The target is a type II toxin-antitoxin system PemK/MazF family toxin.

Target sequence: MIDDAKGILSELKDKMKEESCIKRGEDLCVGDIFEMDMDANDGLILTEGYPTRLKYVVVVGITSKGDAYGSYLINSEINFSKQDAVMMKYQYPLLQKNYPELLEYDSYLDCTDLFNLKRKKIVARKANKRGTLTKEDYHNVRELACNSELLSDHEKKLFGLNESVN

Starting binder sequence: NEELLRILGEEMQFLSEEHFEMMLEIMEGRGISPEVRQRAREMFEQFEAAYEAANSPAGQRAARAARRQRRGQ

Co-folded model of the target and the binder:
């Protein structure tokens, strides 16, 4: 019984790896940076009565069902009066010099707040891919997310951020 | 067979429909009965309903609120 289940799961994992290699061709990958107008239904806190806000978004995970992106937002400023030491740990610096066609200023990836953005919505809004994280930033952001104290084990597994064998 | 389904259910909740169909094919190839495979499908349907509820706008607001509470602790 337990051995039967382990055998089924092992064979499934092998088939899933083979299929993933064959079915590449998604519009966005982990580490991609895209631009999208976001609203309150996406989970933004809107100020001053604006119905949407244009945001740069970094994909850090894809849901296990493949239908949504787990993403962090890029901010050009941090309101330090609203950040404690724990939240500052999750503000990852993005240096303008490494993203000269994207950023006007040194900016931060806000890894305190993971957004679950449906693929269909991103396609419908014709979101623009604007670049990709550098290799170093990709590695560091992935490590930060995988080790995040702010995500549950279930959320990590859902977005492919658990790194461990499941 | 209940232990088998319990163990598979731990992973089943994270599968897409396409990957679940692969699991069913593997189960069939290993001689798992149609009755057990149908039970697995019923479990998967329940997991799919829960996933869709969690990914609704209301469900996403709740998840984000829970993450903020963890941040504040």
């Amino acid at each position: 019984m337990i051995d039967d289940a382990k055998g089924i799961l092992s064979e499934l994992k092998d088939k899933m790896k083979e299929e993933s290699c064959i079915k590449r061709g998604e519009d966005l990958c982990v580490g991609d940076i895209f631009e999208m107008d976001m609203d309150a239904n996406d989970g933004l806190i809107l100020t001053e009565g604006y119905p949407t806000r244009l945001k740069y978004v970094v994909v850090v995970g894809i849901t296990s069902k493949g239908d949504a992106y787990g993403s962090y937002l890029i901010n050009s400023e941090i309101n330090f009066s609203k950040q404690d030491a724990v939240m500052m740990k999750y503000q990852y610096p993005l240096l303008q010099k490494n993203y000269p066609e994207l950023l006007e200023y040194d900016s931060y990836l806000d890894c305190t707040d993971l957004f679950n953005l449906k693929r269909k919505k991103i396609v419908a809004r014709k979101a623009n891919k604007r670049g990709t994280l550098t290799k170093e930033d990709y590695h560091n952001v992935r490590e930060l997310a995988c080790n995040s104290e702010l995500l549950s084990d279930h959320e990590k597994k859902l977005f492919g951020l658990n790194e461990s064998v499941n | 067979n209940e232990e088998l389904l319990r163990i598979l259910g731990e992973e089943m909740q994270f599968l897409s429909e396409e990957h679940f169909e692969m699991m069913l094919e593997i189960m069939e190839g290993r001689g798992i009965s149609p009755e057990v495979r149908q039970r697995a499908r019923e479990m998967f349907e329940q997991f799919e309903a829960a996933y869709e509820a969690a990914n609704s706008p209301a469900g996403q607001r709740a998840a984000r609120a829970a993450r903020r509470q963890r941040r504040g602790q």

All structures and binding outcomes here are computer predictions, not measurements.

## Variant 1

Checked in silico, p.Phe14Thr with p.Glu52Tyr looks like a large downgrade from the template, the best binder so far. Phe14 ends the binder's first helix and rests against target His154, Lys157 and Leu158, while binder Glu52, in the third helix, forms a salt bridge with target Lys118. Threonine offers much less nonpolar surface, and tyrosine lacks the charge. Either could matter, but the variant cannot be placed reliably enough to show new contacts.

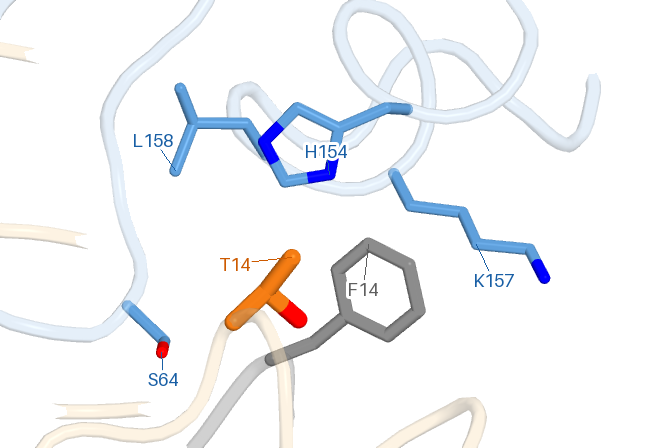
The p.Phe14Thr change beside target Ser64, His154, Lys157 and Leu158, with the old side chain gray, the new one orange and target residues blue. Here and below, any dashes link polar atoms that lie close in one sampled model; the text goes by what most predictions agree on, which may be fewer bonds.

## Variant 2

The binder receives p.Tyr51Arg and p.Arg68Lys, and the predicted outcome is a steep decline in binding. In the template's third helix, Tyr51 touches target Lys65 and Leu158 and hydrogen-bonds to Asp67. Binder Arg68, in the fourth helix, pairs with target Asp113. No dependable complex emerges. Lysine keeps the charge at 68, so losing the ring at 51 seems the harsher change, though the effects are not separated.

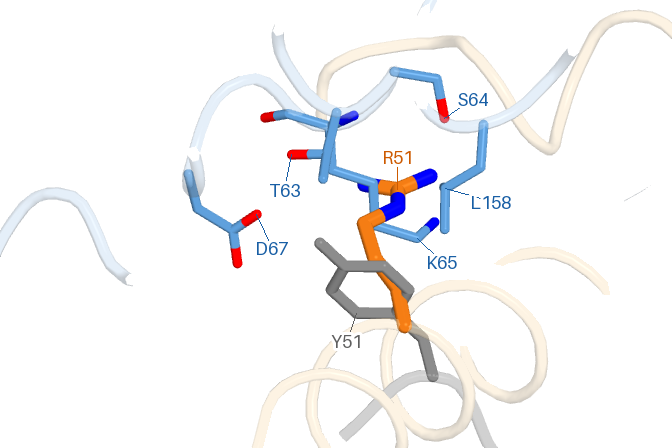
The p.Tyr51Arg change, overlaid on the template's pose, with target Thr63, Ser64, Lys65, Asp67 and Leu158.

## Variant 3

Introducing p.Phe14Asp and p.Glu18Tyr sharply lowers the binder's predicted affinity. Aspartate puts a small, charged group where the ring meets target Leu158, and tyrosine removes the salt bridge from the binder's second helix to target Lys23. Both are plausible costs, although the new binding geometry is uncertain.

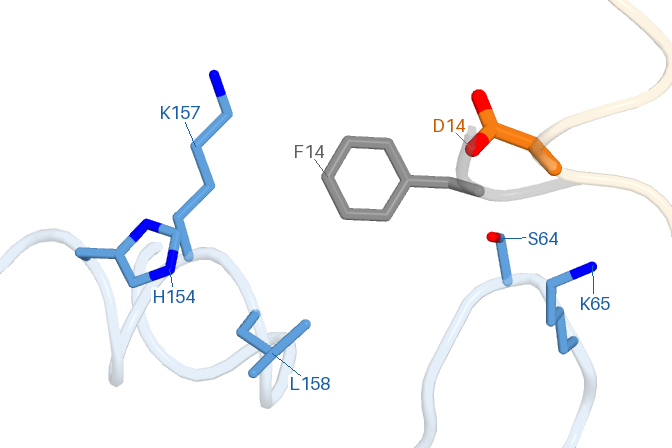
The p.Phe14Asp change with target Ser64, Lys65, His154, Lys157 and Leu158.

## Variant 4

With p.Leu15Met and p.Gln60Glu, predicted binding is weaker than in the template. Binder Leu15, in the loop after the first helix, touches target Leu12 and Met16. Methionine keeps Leu12 and the backbone hydrogen bond to target Lys65, but loses Met16. In the binder's fourth helix, Glu60 meets target Asn116 just as glutamine does.

Elsewhere, binder Tyr51 gains contact with target Thr63, but binder Gln13 and Arg64 lose hydrogen bonds to target Lys65 and Gly43, and binder Met23 leaves target Leu12. These scattered losses suggest a looser fit.

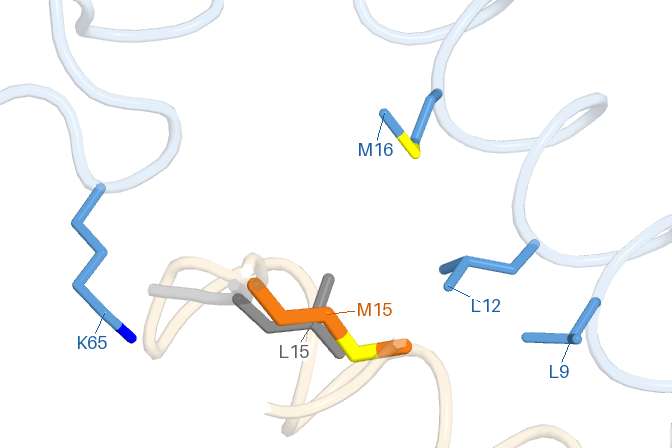
The p.Leu15Met change with target Leu9, Leu12, Met16 and Lys65.

## Variant 5

The computed result for p.Ser16Ile with p.Glu48Trp is a major downgrade. Both template residues engage target Lys65: Ser16 touches it from a loop, and Glu48 forms a salt bridge from the third helix. The model finds no convincing arrangement for the variant. Bulky, nonpolar replacements may crowd the lysine while depriving it of a charge partner.

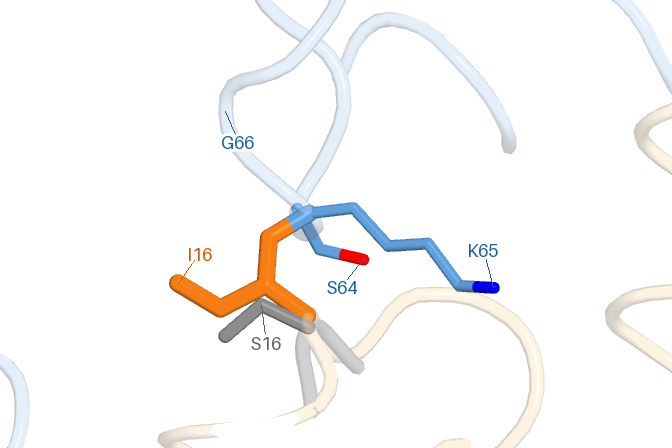
The p.Ser16Ile change with target Ser64, Lys65 and Gly66.

## Variant 6

The changes p.Leu4Arg and p.Glu52Leu bring a severe decline in predicted binding. Leu4, early in the binder's first helix, lies against target Asp4 and Ala5. Arginine could in principle pair with that aspartate, but no reliable complex supports the idea. Leucine at binder position 52 removes a possible repulsion with target Asp67, yet also gives up the salt bridge to Lys118, perhaps the more valuable interaction.

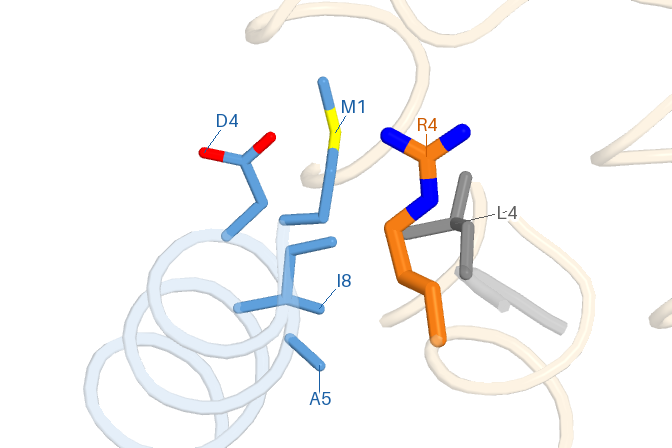
The p.Leu4Arg change with target Met1, Asp4, Ala5 and Ile8.

## Variant 7

Introducing p.Phe14Glu and p.Arg70Lys greatly lowers predicted affinity, leaving the binder's placement unresolved. Although target Lys157 is nearby, glutamate is probably a poor substitute for a ring that also covers His154 and Leu158. Arg70, in the binder's fourth helix, bonds to both target Glu155 and the backbone of Leu150. Lysine keeps the charge but may not bridge these partners as arginine's broad tip does.

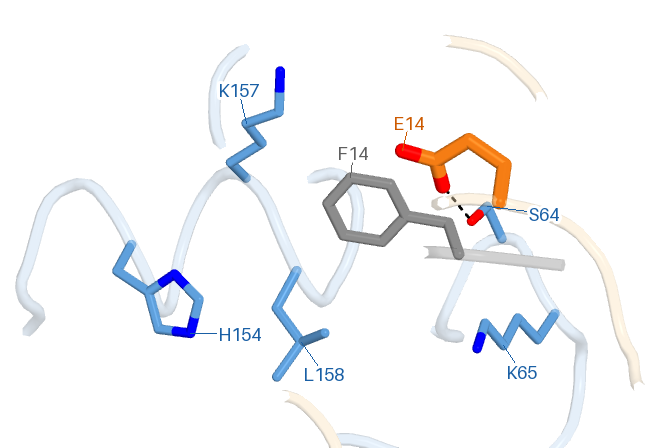
The p.Phe14Glu change with target Ser64, Lys65, His154, Lys157 and Leu158.

## Variant 8

In the variant with p.Leu8Phe and p.Glu52Arg, modelled binding is far weaker than in the template. Binder Leu8 nestles against Ala5, Ile8 and Leu9 on a target helix, where a rigid ring may not fit. Arginine at binder position 52 would suit target Asp67 but repel Lys118. With no trustworthy structure, both explanations remain inferences.

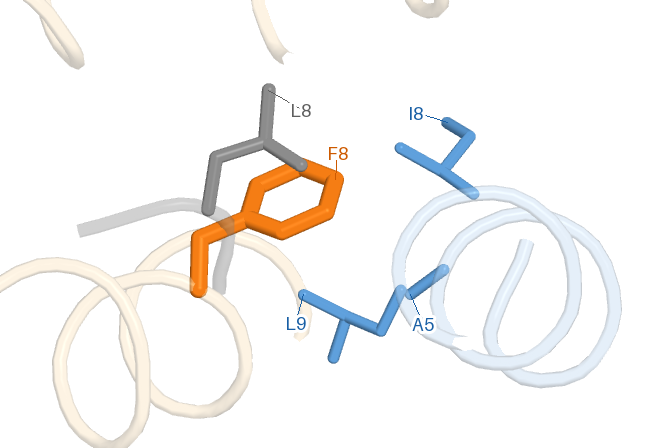
The p.Leu8Phe change with target Ala5, Ile8 and Leu9.

## Variant 9

Checked in silico, p.Leu15Ile with p.Gln60His looks like an upgrade. Binder Ile15 keeps the contact with target Met16 and the backbone bond to Lys65, while giving up Leu12. Binder His60 lies against target Asp42 and Gly43 instead of Asn116. That asparagine gains a hydrogen bond from binder Tyr51 and closer contact with binder Asn55. Binder Arg70 also reaches target Ser152, although binder Arg64 leaves target Phe115.

Better seating around target Asn116 may explain the gain, which cannot be assigned to either change alone. Both are carried into the new template.

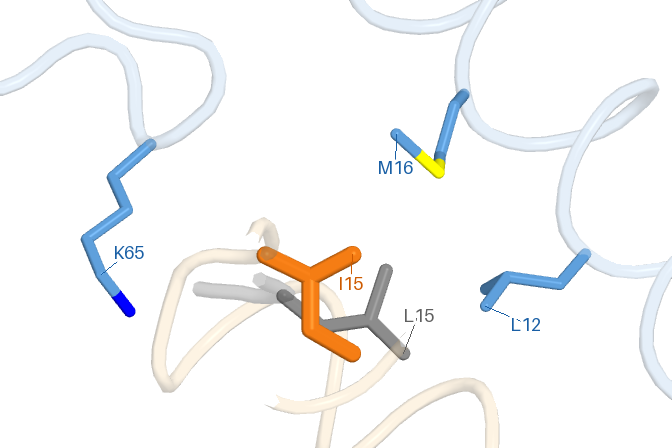
The p.Leu15Ile change with target Leu12, Met16 and Lys65.

## Variant 10

The binder receives p.Glu52Lys and p.Arg70Lys, and predicted binding falls steeply, with no well-defined complex. Lysine at 52 turns an attraction to target Lys118 into a likely repulsion. Lysine at 70 may fail to reproduce arginine's contacts with target Leu150, Ser152 and Glu155. Every replacement of Glu52 so far removes its negative charge and fares badly, though always alongside another change.

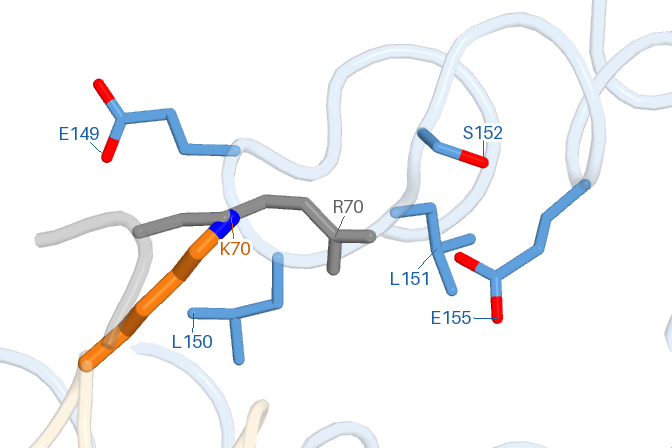
The p.Arg70Lys change, overlaid on the template's pose, with target Glu149, Leu150, Leu151, Ser152 and Glu155.

## Variant 11

Introducing p.Asn1Gln and p.Glu11Tyr strongly reduces predicted affinity. Asn1, at the binder's tip, touches target Met1, and glutamine is a mild substitute. Binder Glu11, in the first helix, lies against target Leu9 and pairs with Lys157. Losing that salt bridge is the likelier cause, but the variant's structure is too uncertain to confirm it.

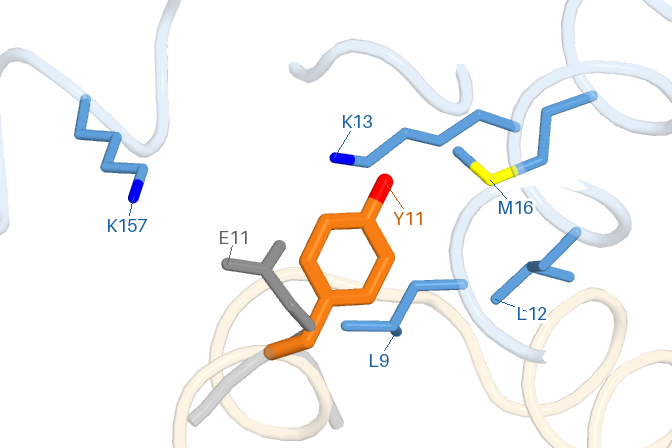
The p.Glu11Tyr change with target Leu9, Leu12, Lys13, Met16 and Lys157.

## Variant 12

With p.Ile15Tyr and p.Arg71Glu, the predicted interaction is much weaker than the template's. Tyrosine may be too large for the loop position where binder Ile15 meets target Met16 and Lys65. Arg71, near the binder's far end, rests against target Val86 and Leu150. Glutamate shortens that side chain and brings negative charge toward an acidic region of the target. Its actual contacts cannot be reliably modelled.

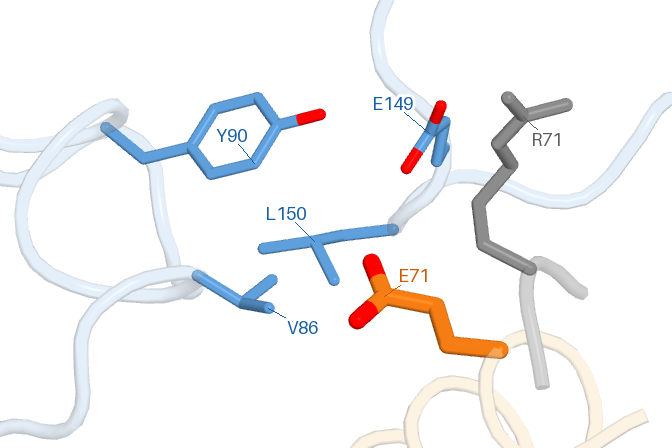
The p.Arg71Glu change with target Val86, Tyr90, Glu149 and Leu150.

## Variant 13

In silico, p.Phe14Tyr with p.His19Gln comes out as an upgrade. Binder Tyr14 preserves the ring contacts with target His154, Lys157 and Leu158 and the backbone bond to Ser64, and adds a hydrogen bond to His154. Gln19, in the binder's second helix, still touches target Met16 but loses histidine's hydrogen bond to Glu19.

Unlike threonine, aspartate and glutamate, tyrosine adds polarity at 14 without sacrificing the ring. This plausibly explains the gain, although Gln19 may contribute. The template takes on both changes.

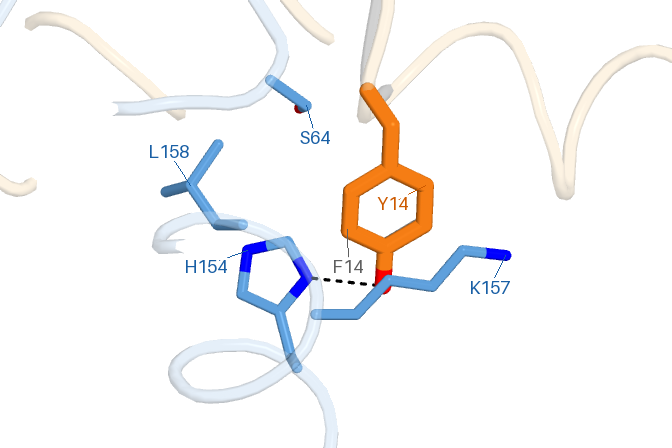
The p.Phe14Tyr change with target Ser64, His154, Lys157 and Leu158.

## Variant 14

The changes p.Leu4Phe and p.Met22Tyr produce a large decline in computed binding. Binder Leu4 sits against target Asp4 and Ala5, and Met22, in the binder's second helix, against target Leu12 and Glu19. No credible binding mode is found. These helical surfaces may accommodate flexible side chains more easily than rigid rings.

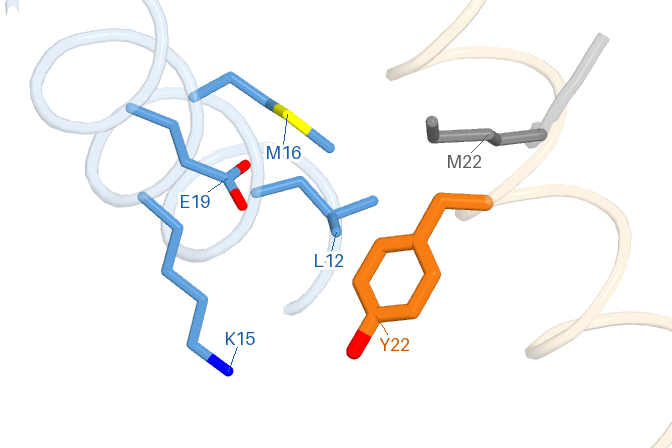
The p.Met22Tyr change with target Leu12, Lys15, Met16 and Glu19.

## Variant 15

Introducing p.Glu18Tyr and p.Ile26Arg drastically lowers predicted affinity. The first again removes the salt bridge to target Lys23. Ile26, in the binder's second helix, fits among target Ile8, Glu11, Leu12 and Lys15. Arginine might reach Glu11, but it would bring charge into a partly nonpolar patch beside a lysine. The model cannot settle on a position for this variant.

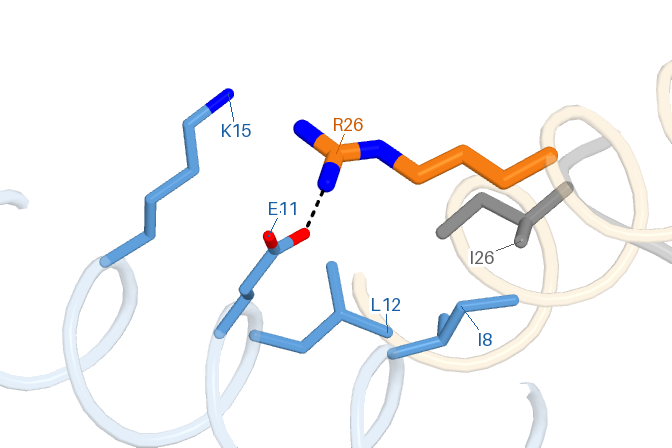
The p.Ile26Arg change with target Ile8, Glu11, Leu12 and Lys15.

## Variant 16

In the variant with p.Glu11Lys and p.Tyr51Phe, binding is predicted to be far weaker than in the template, and the complex is poorly defined. Binder Lys11 would face target Lys157 with a like charge. Phenylalanine keeps the ring at binder position 51 but lacks the hydroxyl for hydrogen bonds to target Asp67 and Asn116. Either loss of polar pairing could be responsible.

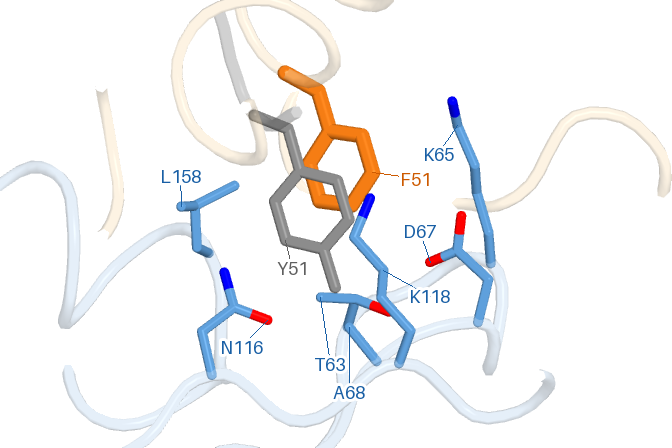
The p.Tyr51Phe change with target Thr63, Lys65, Asp67, Ala68, Asn116, Lys118 and Leu158.

## Variant 17

Checked in silico, p.His60Gly with p.Arg67Glu looks like a major downgrade. In the template's fourth helix, His60 touches target Gly43 and Phe115. Binder Arg67 forms salt bridges with target Asp113 and Glu155, hydrogen-bonds to the Leu114 backbone and lies against Leu150 and Leu151.

Neither replacement keeps a persistent contact, and binder Pro57, Arg68 and Arg70 lose interactions with target Asn41, Asp113 and Leu150, respectively. Charge reversal beside acidic residues, together with glycine's tendency to destabilize helices, probably loosens this whole segment.

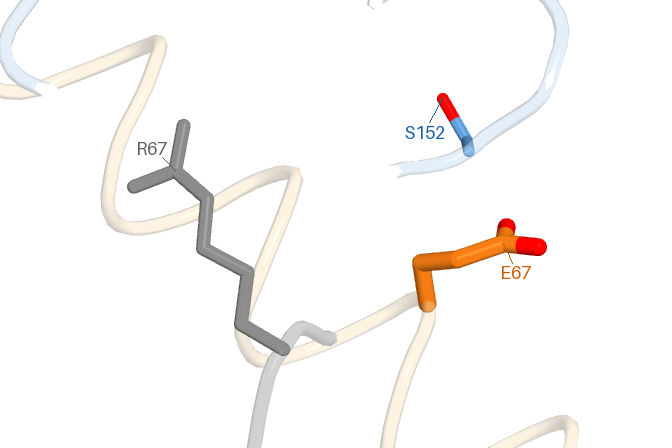
The p.Arg67Glu change near target Ser152, with the template overlaid on the variant's pose.

## What the target favors

The best design is variant 13, which carries p.Phe14Tyr, p.Leu15Ile, p.His19Gln and p.Gln60His. Its interface is modelled with confidence, and its predicted binding is far better than the starting design's.

Final binder sequence: NEELLRILGEEMQYISEEQFEMMLEIMEGRGISPEVRQRAREMFEQFEAAYEAANSPAGHRAARAARRQRRGQ

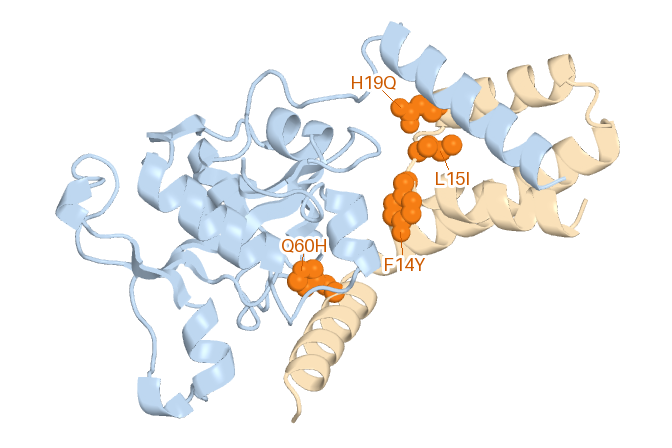
The final complex, with the target pale blue, the binder pale orange and side chains that differ from the start shown as orange spheres.

Because every variant combines two changes, preferences at single positions are inferences. The predictions favor nonaromatic, hydrophobic side chains at binder positions 4, 8, 22 and 26, covering the target's helix from Ala5 to Leu12. They favor a ring at binder 14, preferably tyrosine, against target His154, Lys157 and Leu158, and tyrosine at binder 51 to bond with target Asp67 and Asn116. Isoleucine at 15, glutamine at 19 and histidine at 60 accompany the predicted gains.

Charge matching appears just as important. Binder glutamates 11, 18, 48 and 52 pair with target lysines 157, 23, 65 and 118, respectively. Binder arginines 64, 67, 68, 70 and 71 line the region around target Asp84, Asp113 and Glu155.

The predictions argue against removing or reversing these charges, swapping arginine for lysine at 68 or 70, losing the ring at 14 or the hydroxyl at 51, and adding rings or charges at the snug hydrophobic positions.